Target, an AmiR/NasT family two-component response regulator from Propionibacteriales (possibly one domain of it): MIGALNLFCVDRVTLSDADISLAQALCDIATVGMLQERTVRRGEVLAEQLQSALNSRILLEQAKGVLSERAGVGVDDAFALMRAYARRNHEQLSAVASSVIDGTIAASELTSSGA
Starting binder, a minibinder of 94 residues: PSEATREALRAFARALLALEERPPGGLEVFVDFNVLVSKGGEAMVSANVIIGDEVRPVIMEVGSRADAEEARAIVEEISDVPVPIIYKDDEDSQ

The predicted pose of the binder on its target:
């Protein structure tokens, strides 16, 4: 049950609350016995994944700021609006964030997206 | 990819999406999937797991470049969103 966490986190000595939550979810999955034993420890892959994660965070922070300003909402509300839009339109959250930043999605489209 | 790898990938994708639907401890969770083909030709499914304002990468090896499209299709079917493939082993217009 515990092995899946060690496979993903072995390169880090300390775990954040986010890492612990992810580890908990992966441990819950381990009961299906489907995860590969072999870990990905290649520096190139890890560096590329970290860059992707940083880019996603940057896009989300920028988009929250842009939408908060345009729609007159708090940044937490802006995140929730983008999340709801992404789910309703079957889009990745990072893609929605990028479209908010470049103006492809108008703020009114997100504030009217409700359910 | 082997049948065992395909089943593991389905479990991986379903579990991260279930985390998104029922986040532990009241944390807000959202997951963006992509497929990465490294310079060495290894194919991985990676997920940027967004927990609150933090983003955490999670990856699962699925095979080689030849497996990338099938891996993408599996994750797209489960996630119901477009999943990009990032080819680092292409000549990328060097």
């Amino acid at each position: 049950m515990i092995g899946a966490l060690n496979l993903f986190c072995v390169d880090r000595v300390t775990l954040s609350d986010a890492d612990i939550s992810l580890a908990q979810a992966l441990c819950d999955i381990a009961t299906v016995g489907m995860l590969q034993e072999r870990t990905v420890r290649r520096g190139e892959v890890l560096a590329e994944q970290l860059q992707s994660a940083l880019n996603s965070r940057i896009l989300l922070e920028q988009a929250k700021g842009v939408l908060s300003e345009r729609a007159g909402v708090g940044v937490d509300d802006a995140f929730a609006l983008m999340r709801a839009y992404a789910r309703r339109n079957h889009e990745q959250l990072s893609a929605v964030a990028s479209s908010v930043i470049d103006g492809t999605i108008a703020a009114s489209e997100l504030t009217s997206s409700g359910a | 990819p082997s049948e065992a790898t395909r089943e593991a990938l389905r479990a991986f994708a379903r579990a991260l999406l279930a985390l998104e639907e029922r986040p532990p401890g009241g944390l807000e969770v959202f997951v963006d999937f992509n497929v990465l083909v490294s310079k060495g030709g290894e194919a991985m499914v990676s997920a940027n797991v967004i927990i609150g304002d933090e983003v955490r990468p999670v990856i699962m090896e699925v095979g080689s470049r030849a497996d990338a499209e099938e891996a993408r299709a599996i994750v797209e079917e489960i996630s119901d969103v477009p999943v990009p493939i990032i080819y680092k082993d292409d000549e990328d217009s060097q």

Every structure and every binding outcome described here was computed with a predictive model; none was measured. The site on the target was mostly helical. It combined a greasy strip (Leu22, Ala25, Leu26, Ile29), a polar stretch (Gln49, Ser52, Ser56), a hydrophobic pocket (Leu60, Phe79, Leu93) and charged side chains, notably Arg42, Glu48, Arg57, Arg83 and Arg87. The starting binder met it with its first helix and three strands. Binder Phe30 lay against target Arg83, Arg87 and Leu93, binder Ile50 filled the space by Leu60 and Phe79, and binder Asn48 hydrogen-bonded to Ser52 and Ser56. This design was the first current lead.

The first variant carried Val58His, on the third strand, where Val58 rested against target Leu22. The predicted binding call was unchanged relative to the current lead, which was kept. His58 made no lasting contact with the target, while binder Phe30 gained Ala86 and binder Ala15 lost Ile29. Losing one small greasy contact at this position probably cost little.

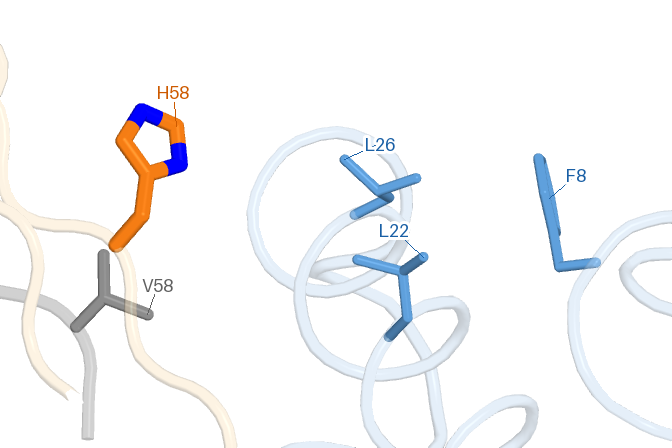
Close-up of Val58His, with the old side chain in gray, the new one in orange and target Phe8, Leu22 and Leu26 in blue. These views use one predicted model apiece and draw its polar contacts as dashes; the text follows the consensus of the predictions, so the two can differ.

Phe12Met changed a first-helix residue that had no lasting contact with the target. Applied to this binder, it was predicted to be neutral for binding, and the lead stayed in place. Met12 now reached target Ile29, but the binder also settled differently: Phe30 lost Arg83 and Arg87, and Glu28 paired with Lys64 while coming close to the like-charged Asp76. The new greasy contact may simply have been offset by these changes.

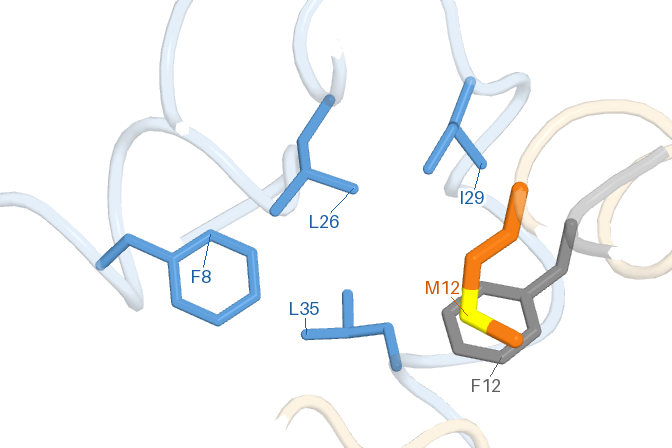
Close-up of Phe12Met near target Phe8, Leu26, Ile29 and Leu35.

The next variant combined Asp32Gln+Phe33Leu+Asn48Leu. In the lead, Asp32 hydrogen-bonded to target Ser94 and to the backbone of Leu93 and Ser94, Phe33 bonded through its backbone to Gln92, and Asn48 bonded to Ser52 and Ser56 beside Ala53. On predicted binding, the advantage went to the current lead, which was retained. The new side chains could not be placed reliably, so the contacts do not explain the result. Losing polar groups opposite serines is a plausible cost, but the three substitutions cannot be separated.

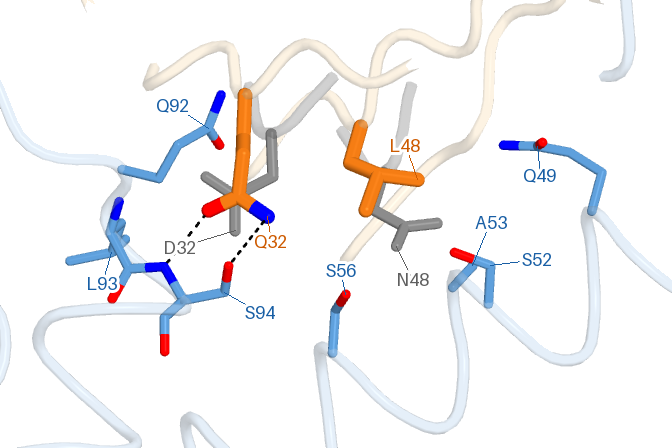
Close-up of Asp32Gln and Asn48Leu, with target Gln49, Ser52, Ala53, Ser56, Gln92, Leu93 and Ser94.

Ile59Ser altered the third strand, where Ile59 leaned on target Gln49. With this substitution, binding came out stronger than for the current lead, by prediction, and Ser59 was carried forward. Ser59 stayed against Gln49 and added a hydrogen bond to it. Elsewhere, Phe30 gained Ala86 and Ile50 gained Leu93, while Asn48 lost its bond to Ser56. A small polar side chain can suit the polar Gln49, which may account for part of the gain.

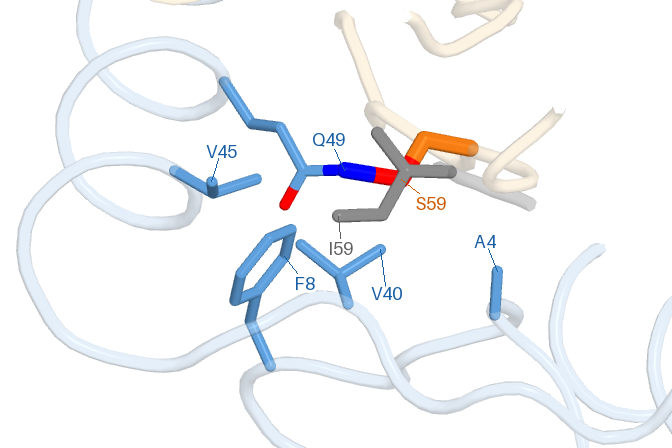
Close-up of Ile59Ser near target Ala4, Phe8, Val40, Val45 and Gln49.

Leu36Arg was then tried on the first strand, where Leu36 only grazed target Glu48. The binder bearing it was predicted to engage the target less tightly than the current lead did, so Leu36 was kept. Arg36 made only fleeting contact with Glu48 and Ser52. Binder Glu28 gained a salt bridge with Arg87, but Pro82 lost its backbone hydrogen bond to Gln92. The opposite charges of Arg36 and Glu48 apparently did not become a firm pairing here.

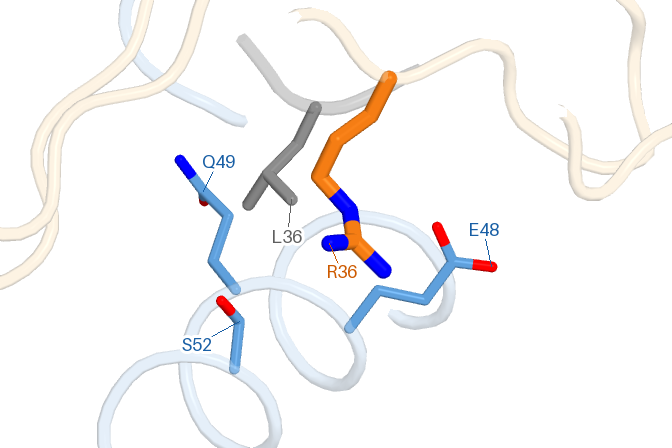
Close-up of Leu36Arg beside target Glu48, Gln49 and Ser52.

Phe30Trp+Leu36Arg+Ser93His followed. Phe30 lay against target Arg83, Ala86, Arg87 and Leu93, Leu36 grazed Glu48, and Ser93 had no lasting contact. Set against the current lead, the variant was predicted to be a far weaker binder of the target, and it was dropped. Trp30 kept all of Phe30's partners except Arg83, Arg36 again made only slight contact, and His93 made none that lasted. Binder Glu54 also lost its salt bridge with Arg57. The larger Trp may have fitted poorly, but the substitutions came together and none can be singled out.

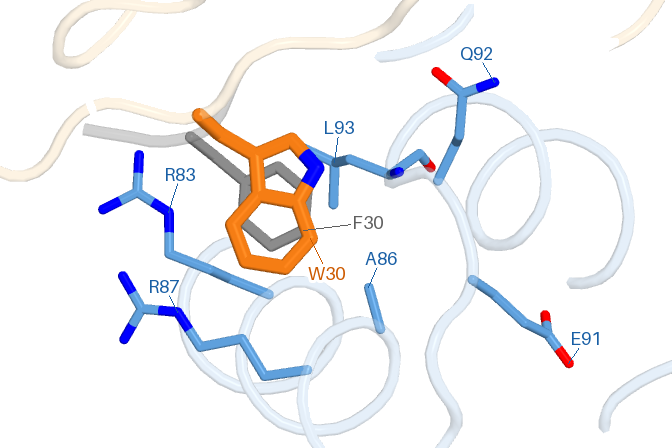
Close-up of Phe30Trp among target Arg83, Ala86, Arg87, Glu91, Gln92 and Leu93.

Leu36Arg+Ser46Gly+Ser59Ile came next. Leu36 still only grazed target Glu48, Ser46 had no lasting contact, and Ser59 bonded to Gln49. The predicted binding call was improved relative to the current lead, and all three substitutions were carried forward, returning position 59 to its original Ile. Arg36 now lay firmly against Glu48, Gly46 brushed Gln49, and Ile59 reached Val45 and Leu46 as well as Gln49. Charge attraction at Arg36 and greasy contact at Ile59 may both have contributed; their shares are unknown.

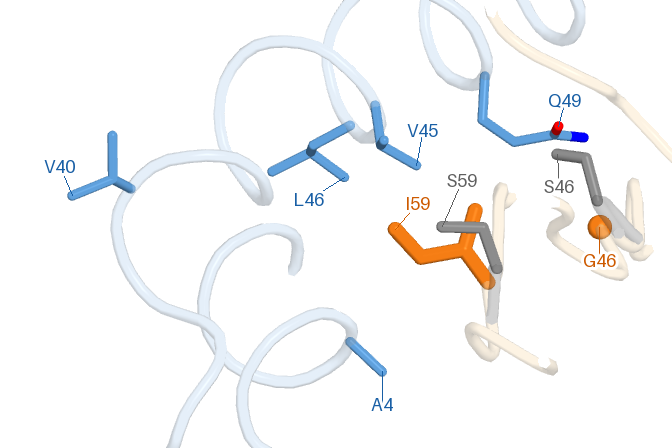
Close-up of Ser59Ile and Ser46Gly with target Ala4, Val40, Val45, Leu46 and Gln49.

Ala47Ser changed a second-strand residue that only skimmed target Gln49. Applied to this binder, it was predicted to be strongly detrimental to binding the target, and Ala47 stayed. Ser47 touched Gln49 just as lightly, yet the binder as a whole shifted: Leu19 lost Leu22, Pro24 lost Ala18, and Glu28 moved from Arg83 to a place near the like-charged Asp76. The local contacts do not explain so large a loss.

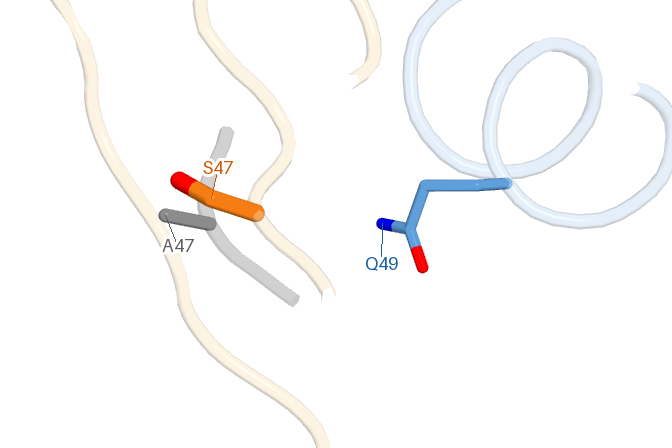
Close-up of Ala47Ser beside target Gln49.

The next variant joined Arg36His+Glu42Asp+Arg56Asn. In the lead, Arg36 lay against target Glu48, Glu42 skimmed Arg41, and Arg56 paired with Asp19 and touched Leu22, though it sat near the like-charged Arg12. The predicted advantage went to the current lead, which was retained. His36 lost its lasting contact, Asp42 formed a salt bridge with Arg41, and Asn56 kept only Leu22. Binder Lys88 also lost its salt bridge with Glu48. Weaker charge pairing at positions 36 and 56 may have outweighed the gain at 42, but the trio hides the individual effects.

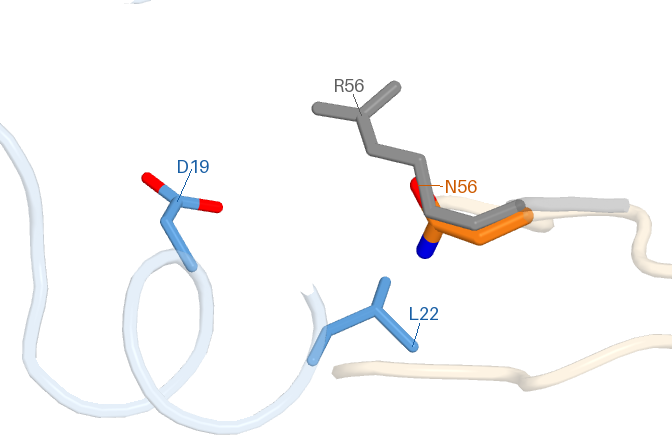
Close-up of Arg56Asn near target Asp19 and Leu22.

Val29Ala trimmed a first-strand residue whose backbone hydrogen-bonded to target Arg87. With this substitution, binding was predicted to come out stronger than for the current lead, and Ala29 was carried forward. The backbone of Ala29 bonded to Arg83 instead, as did that of Glu20, and Glu28 gained Phe79 and Ala80. Some greasy contacts were lost, including Val58 with Leu22. The smaller side chain may have let this strand settle better.

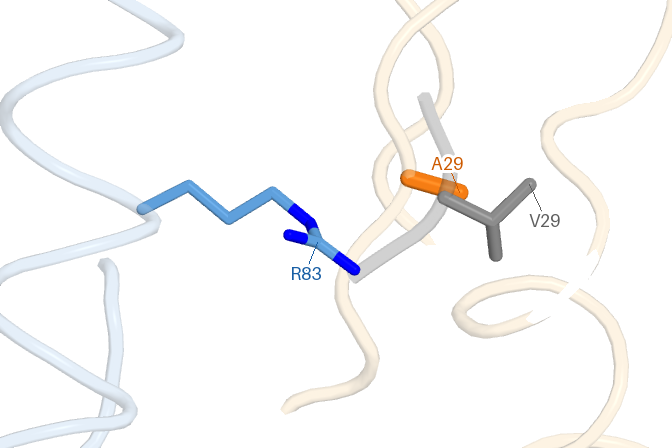
Close-up of Val29Ala beside target Arg83.

Met44Trp tested the second strand, where Met44 lay against target Arg42 and Val45. The binder bearing it was predicted to engage the target as tightly as the current lead did, and the lead was unchanged. Trp44 kept both neighbors, although the binder shifted: Glu21 replaced Glu20 in pairing with Arg87, and Glu28 left Ala80 and Arg83 for Lys64. Either large nonpolar side chain seemingly served against Val45 and Arg42.

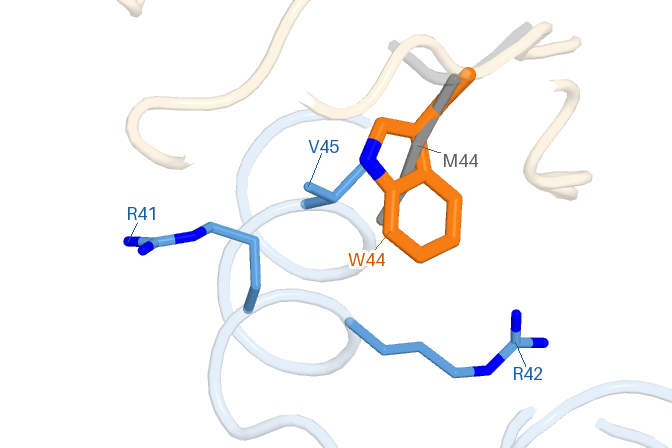
Close-up of Met44Trp among target Arg41, Arg42 and Val45.

Phe30Trp+Met44Trp+Val58Ala was then built. Phe30 touched target Arg83, Ala86, Arg87, Gln92 and Leu93, Met44 met Arg42 and Val45, and Val58 lightly touched Leu26 and Gln49. Set against the current lead, this variant was predicted to be an equivalent binder of the target, so nothing was carried forward. Trp30 turned to Arg57, Leu60, Phe79 and Leu93, Trp44 kept its partners, and Ala58 brushed Gln49 alone. Glu42 gained a salt bridge with Arg41, while Glu28 lost the one with Arg83. Gains and losses may have balanced.

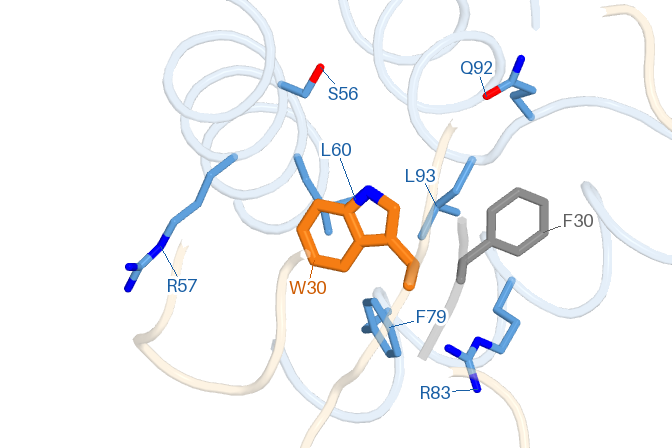
Close-up of Phe30Trp with target Ser56, Arg57, Leu60, Phe79, Arg83, Gln92 and Leu93, from the variant that also carried Met44Trp and Val58Ala.

Phe30Trp was next made alone, replacing the same Phe30 contacts. The predicted binding call was far weaker relative to the current lead, and Phe30 was kept. Trp30 again moved toward Ser56, Arg57, Leu60 and Phe79, retaining only Leu93 from the earlier set. Glu28 lost Ala80 and Arg83, and Asp32 lost its bond to the backbone of Leu93. The bulkier ring system probably could not occupy the place that Phe30 held.

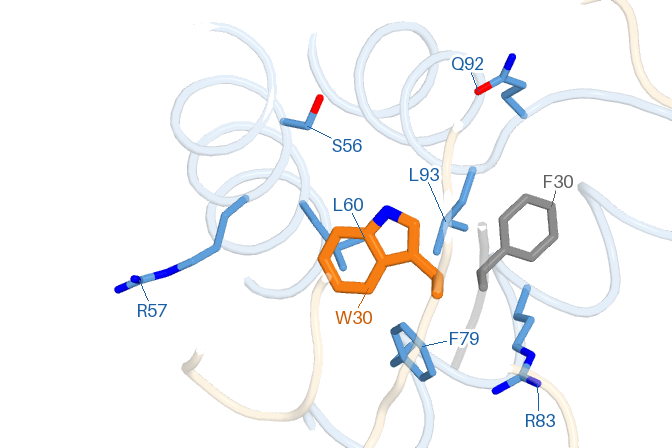
Close-up of Phe30Trp as a single substitution, with target Ser56, Arg57, Leu60, Phe79, Arg83, Gln92 and Leu93.

Phe30Trp+Val81Ala+Asp92Ser added two loop changes. Val81 touched target His90, Glu91 and Gln92, whereas Asp92 had no lasting contact. Applied to this binder, the trio was predicted to be detrimental to binding the target, and the lead stood. Trp30 held Leu60, Phe79 and Leu93, Ala81 kept only Glu91, and Ser92 made no lasting contact. The misfit of Trp30 probably contributed, and the smaller Ala81 may have too.

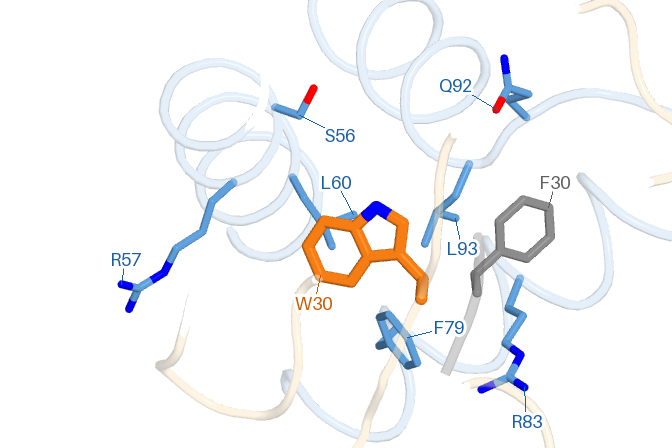
Close-up of Phe30Trp with target Ser56, Arg57, Leu60, Phe79, Arg83, Gln92 and Leu93, from the variant that also carried Val81Ala and Asp92Ser.

Asn48Asp put a negative charge on the second strand, where Asn48 hydrogen-bonded to target Gln49, Ser52 and Ser56 and lay against Ala53. On predicted binding, the advantage went strongly to the current lead, and Asn48 remained. Asp48 kept the serines but lost Gln49 and Ala53, and Glu28 lost Phe79 and Ala80 as the binder shifted. A charge was probably less welcome here than a neutral amide.

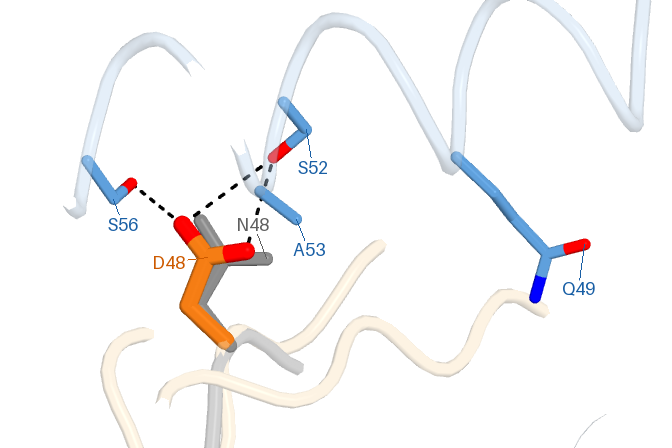
Close-up of Asn48Asp with target Gln49, Ser52, Ala53 and Ser56.

Asp90Glu lay in a loop, and Asp90 had no lasting contact with the target. With this substitution, binding was predicted to come out about equal to the current lead, which was kept. Glu90 made no lasting contact either, though Ala8 gained Met34 and Pro24 gained Ser21. The charge was unchanged and the site was remote from the target, which fits the small effect.

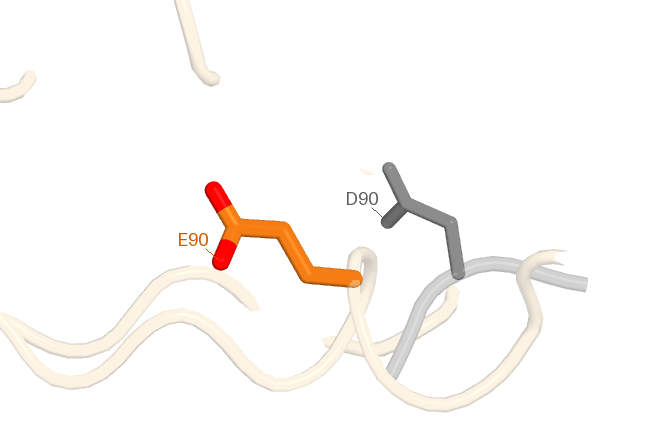
Close-up of Asp90Glu, with the old binder laid onto the new pose and no target residue near enough to be drawn.

Asp80Gln changed another loop residue, which bonded to target His90 through both backbone and side chain. The binder bearing it was predicted to engage the target as tightly as the current lead did, and Asp80 stayed. Gln80 kept the backbone bond but not the side-chain one, which was perhaps worth little.

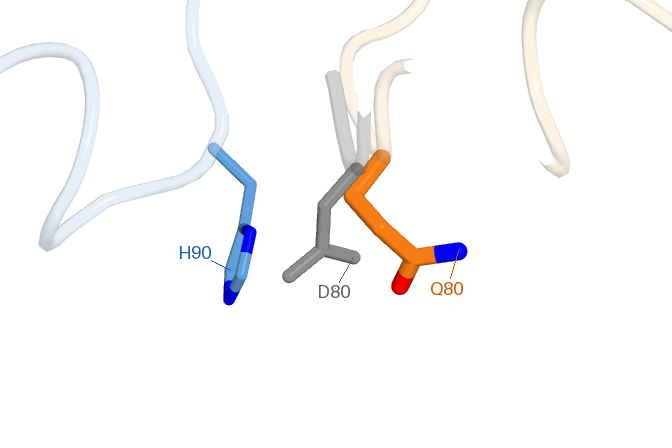
Close-up of Asp80Gln beside target His90.

Ala29Val+Arg36Leu+Asp80Gly came together. The backbone of Ala29 bonded to target Arg83, Arg36 bonded to Gln49 and lay against Val45 and Glu48, and Asp80 bonded to His90. Set against the current lead, the variant was predicted to be a far weaker binder of the target, and it was not adopted. Val29 kept its backbone bond, Leu36 held only Val45, and Gly80 just brushed His90. Losing the charged and polar contacts of Arg36 may have mattered, but the trio does not isolate it.

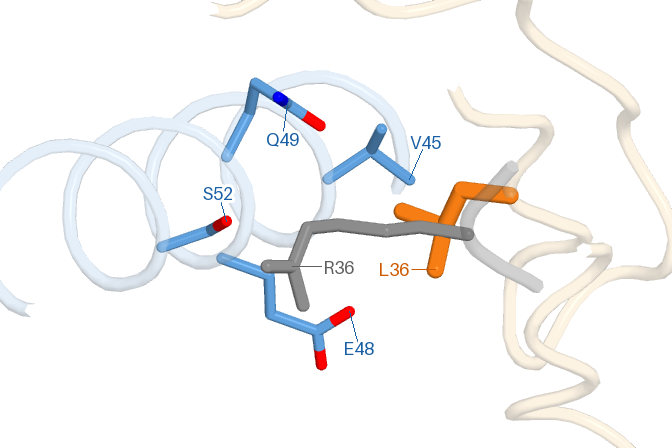
Close-up of Arg36Leu with target Val45, Glu48, Gln49 and Ser52.

Ile50Glu placed an acid on the second strand, where Ile50 lay among target Leu60, Phe79 and Leu93. The predicted binding call was far weaker relative to the current lead, and Ile50 was kept. Glu50 formed a salt bridge with Arg57 but left all three greasy neighbors and came near the like-charged Glu61. A charged side chain probably suited this hydrophobic pocket badly.

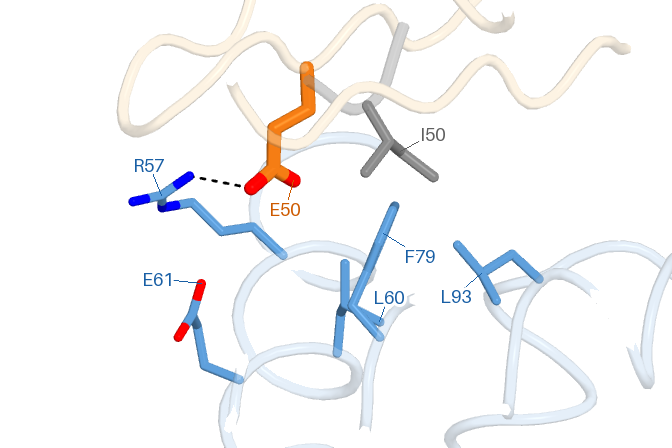
Close-up of Ile50Glu among target Arg57, Leu60, Glu61, Phe79 and Leu93.

The overall best was therefore the lead carrying Val29Ala, Leu36Arg and Ser46Gly, with Ile59 as at the start. Its predicted binding was far stronger than that of the starting design.

Final binder: PSEATREALRAFARALLALEERPPGGLEAFVDFNVRVSKGGEAMVGANVIIGDEVRPVIMEVGSRADAEEARAIVEEISDVPVPIIYKDDEDSQ

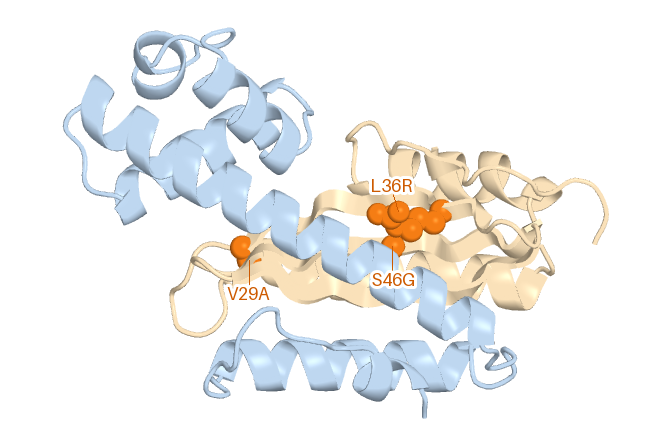
The whole final complex, with the target in pale blue, the binder in pale orange and the side chains that differ from the start shown as orange spheres.

For this target, the predictions favored a binder that kept a greasy core and framed it with matched polar and charged groups. Ile50 answered the pocket of Leu60, Phe79 and Leu93, which called for a nonpolar side chain and not an acid. Phe30 was best left as Phe beside Arg83, Ala86, Arg87 and Leu93: Trp alone was strongly unfavorable, although one combination containing it matched the lead. Asn48 suited Gln49, Ser52 and Ser56 as a neutral polar residue; Asp was strongly unfavorable, and Leu was tested only within a losing trio.

Small residues were favored at two strand positions. Ala29 outdid Val, and Ala47 was far better than Ser for reasons the contacts did not reveal. Arg36 could meet Glu48 and Gln49, but its value seemed to depend on its surroundings: it was unfavorable alone beside Ser46 and Ser59, and favorable when Gly46 and Ile59 arrived with it. Position 59 accepted either a polar contact with Gln49 or a greasier one with Val45 and Leu46, depending on that same context.

Positions 12, 44, 80 and 90 tolerated the single changes tried, as did position 58, so they offered room for variation but no predicted gain. Asp32, which bonded to Ser94 and the backbone of Leu93, and the acids Glu20 and Glu28, which faced Arg83 and Arg87, looked worth keeping, though no variant tested any of them alone. What the predictions most clearly advised against was charge in the hydrophobic pocket, an acid in place of Asn48, and extra bulk at Phe30.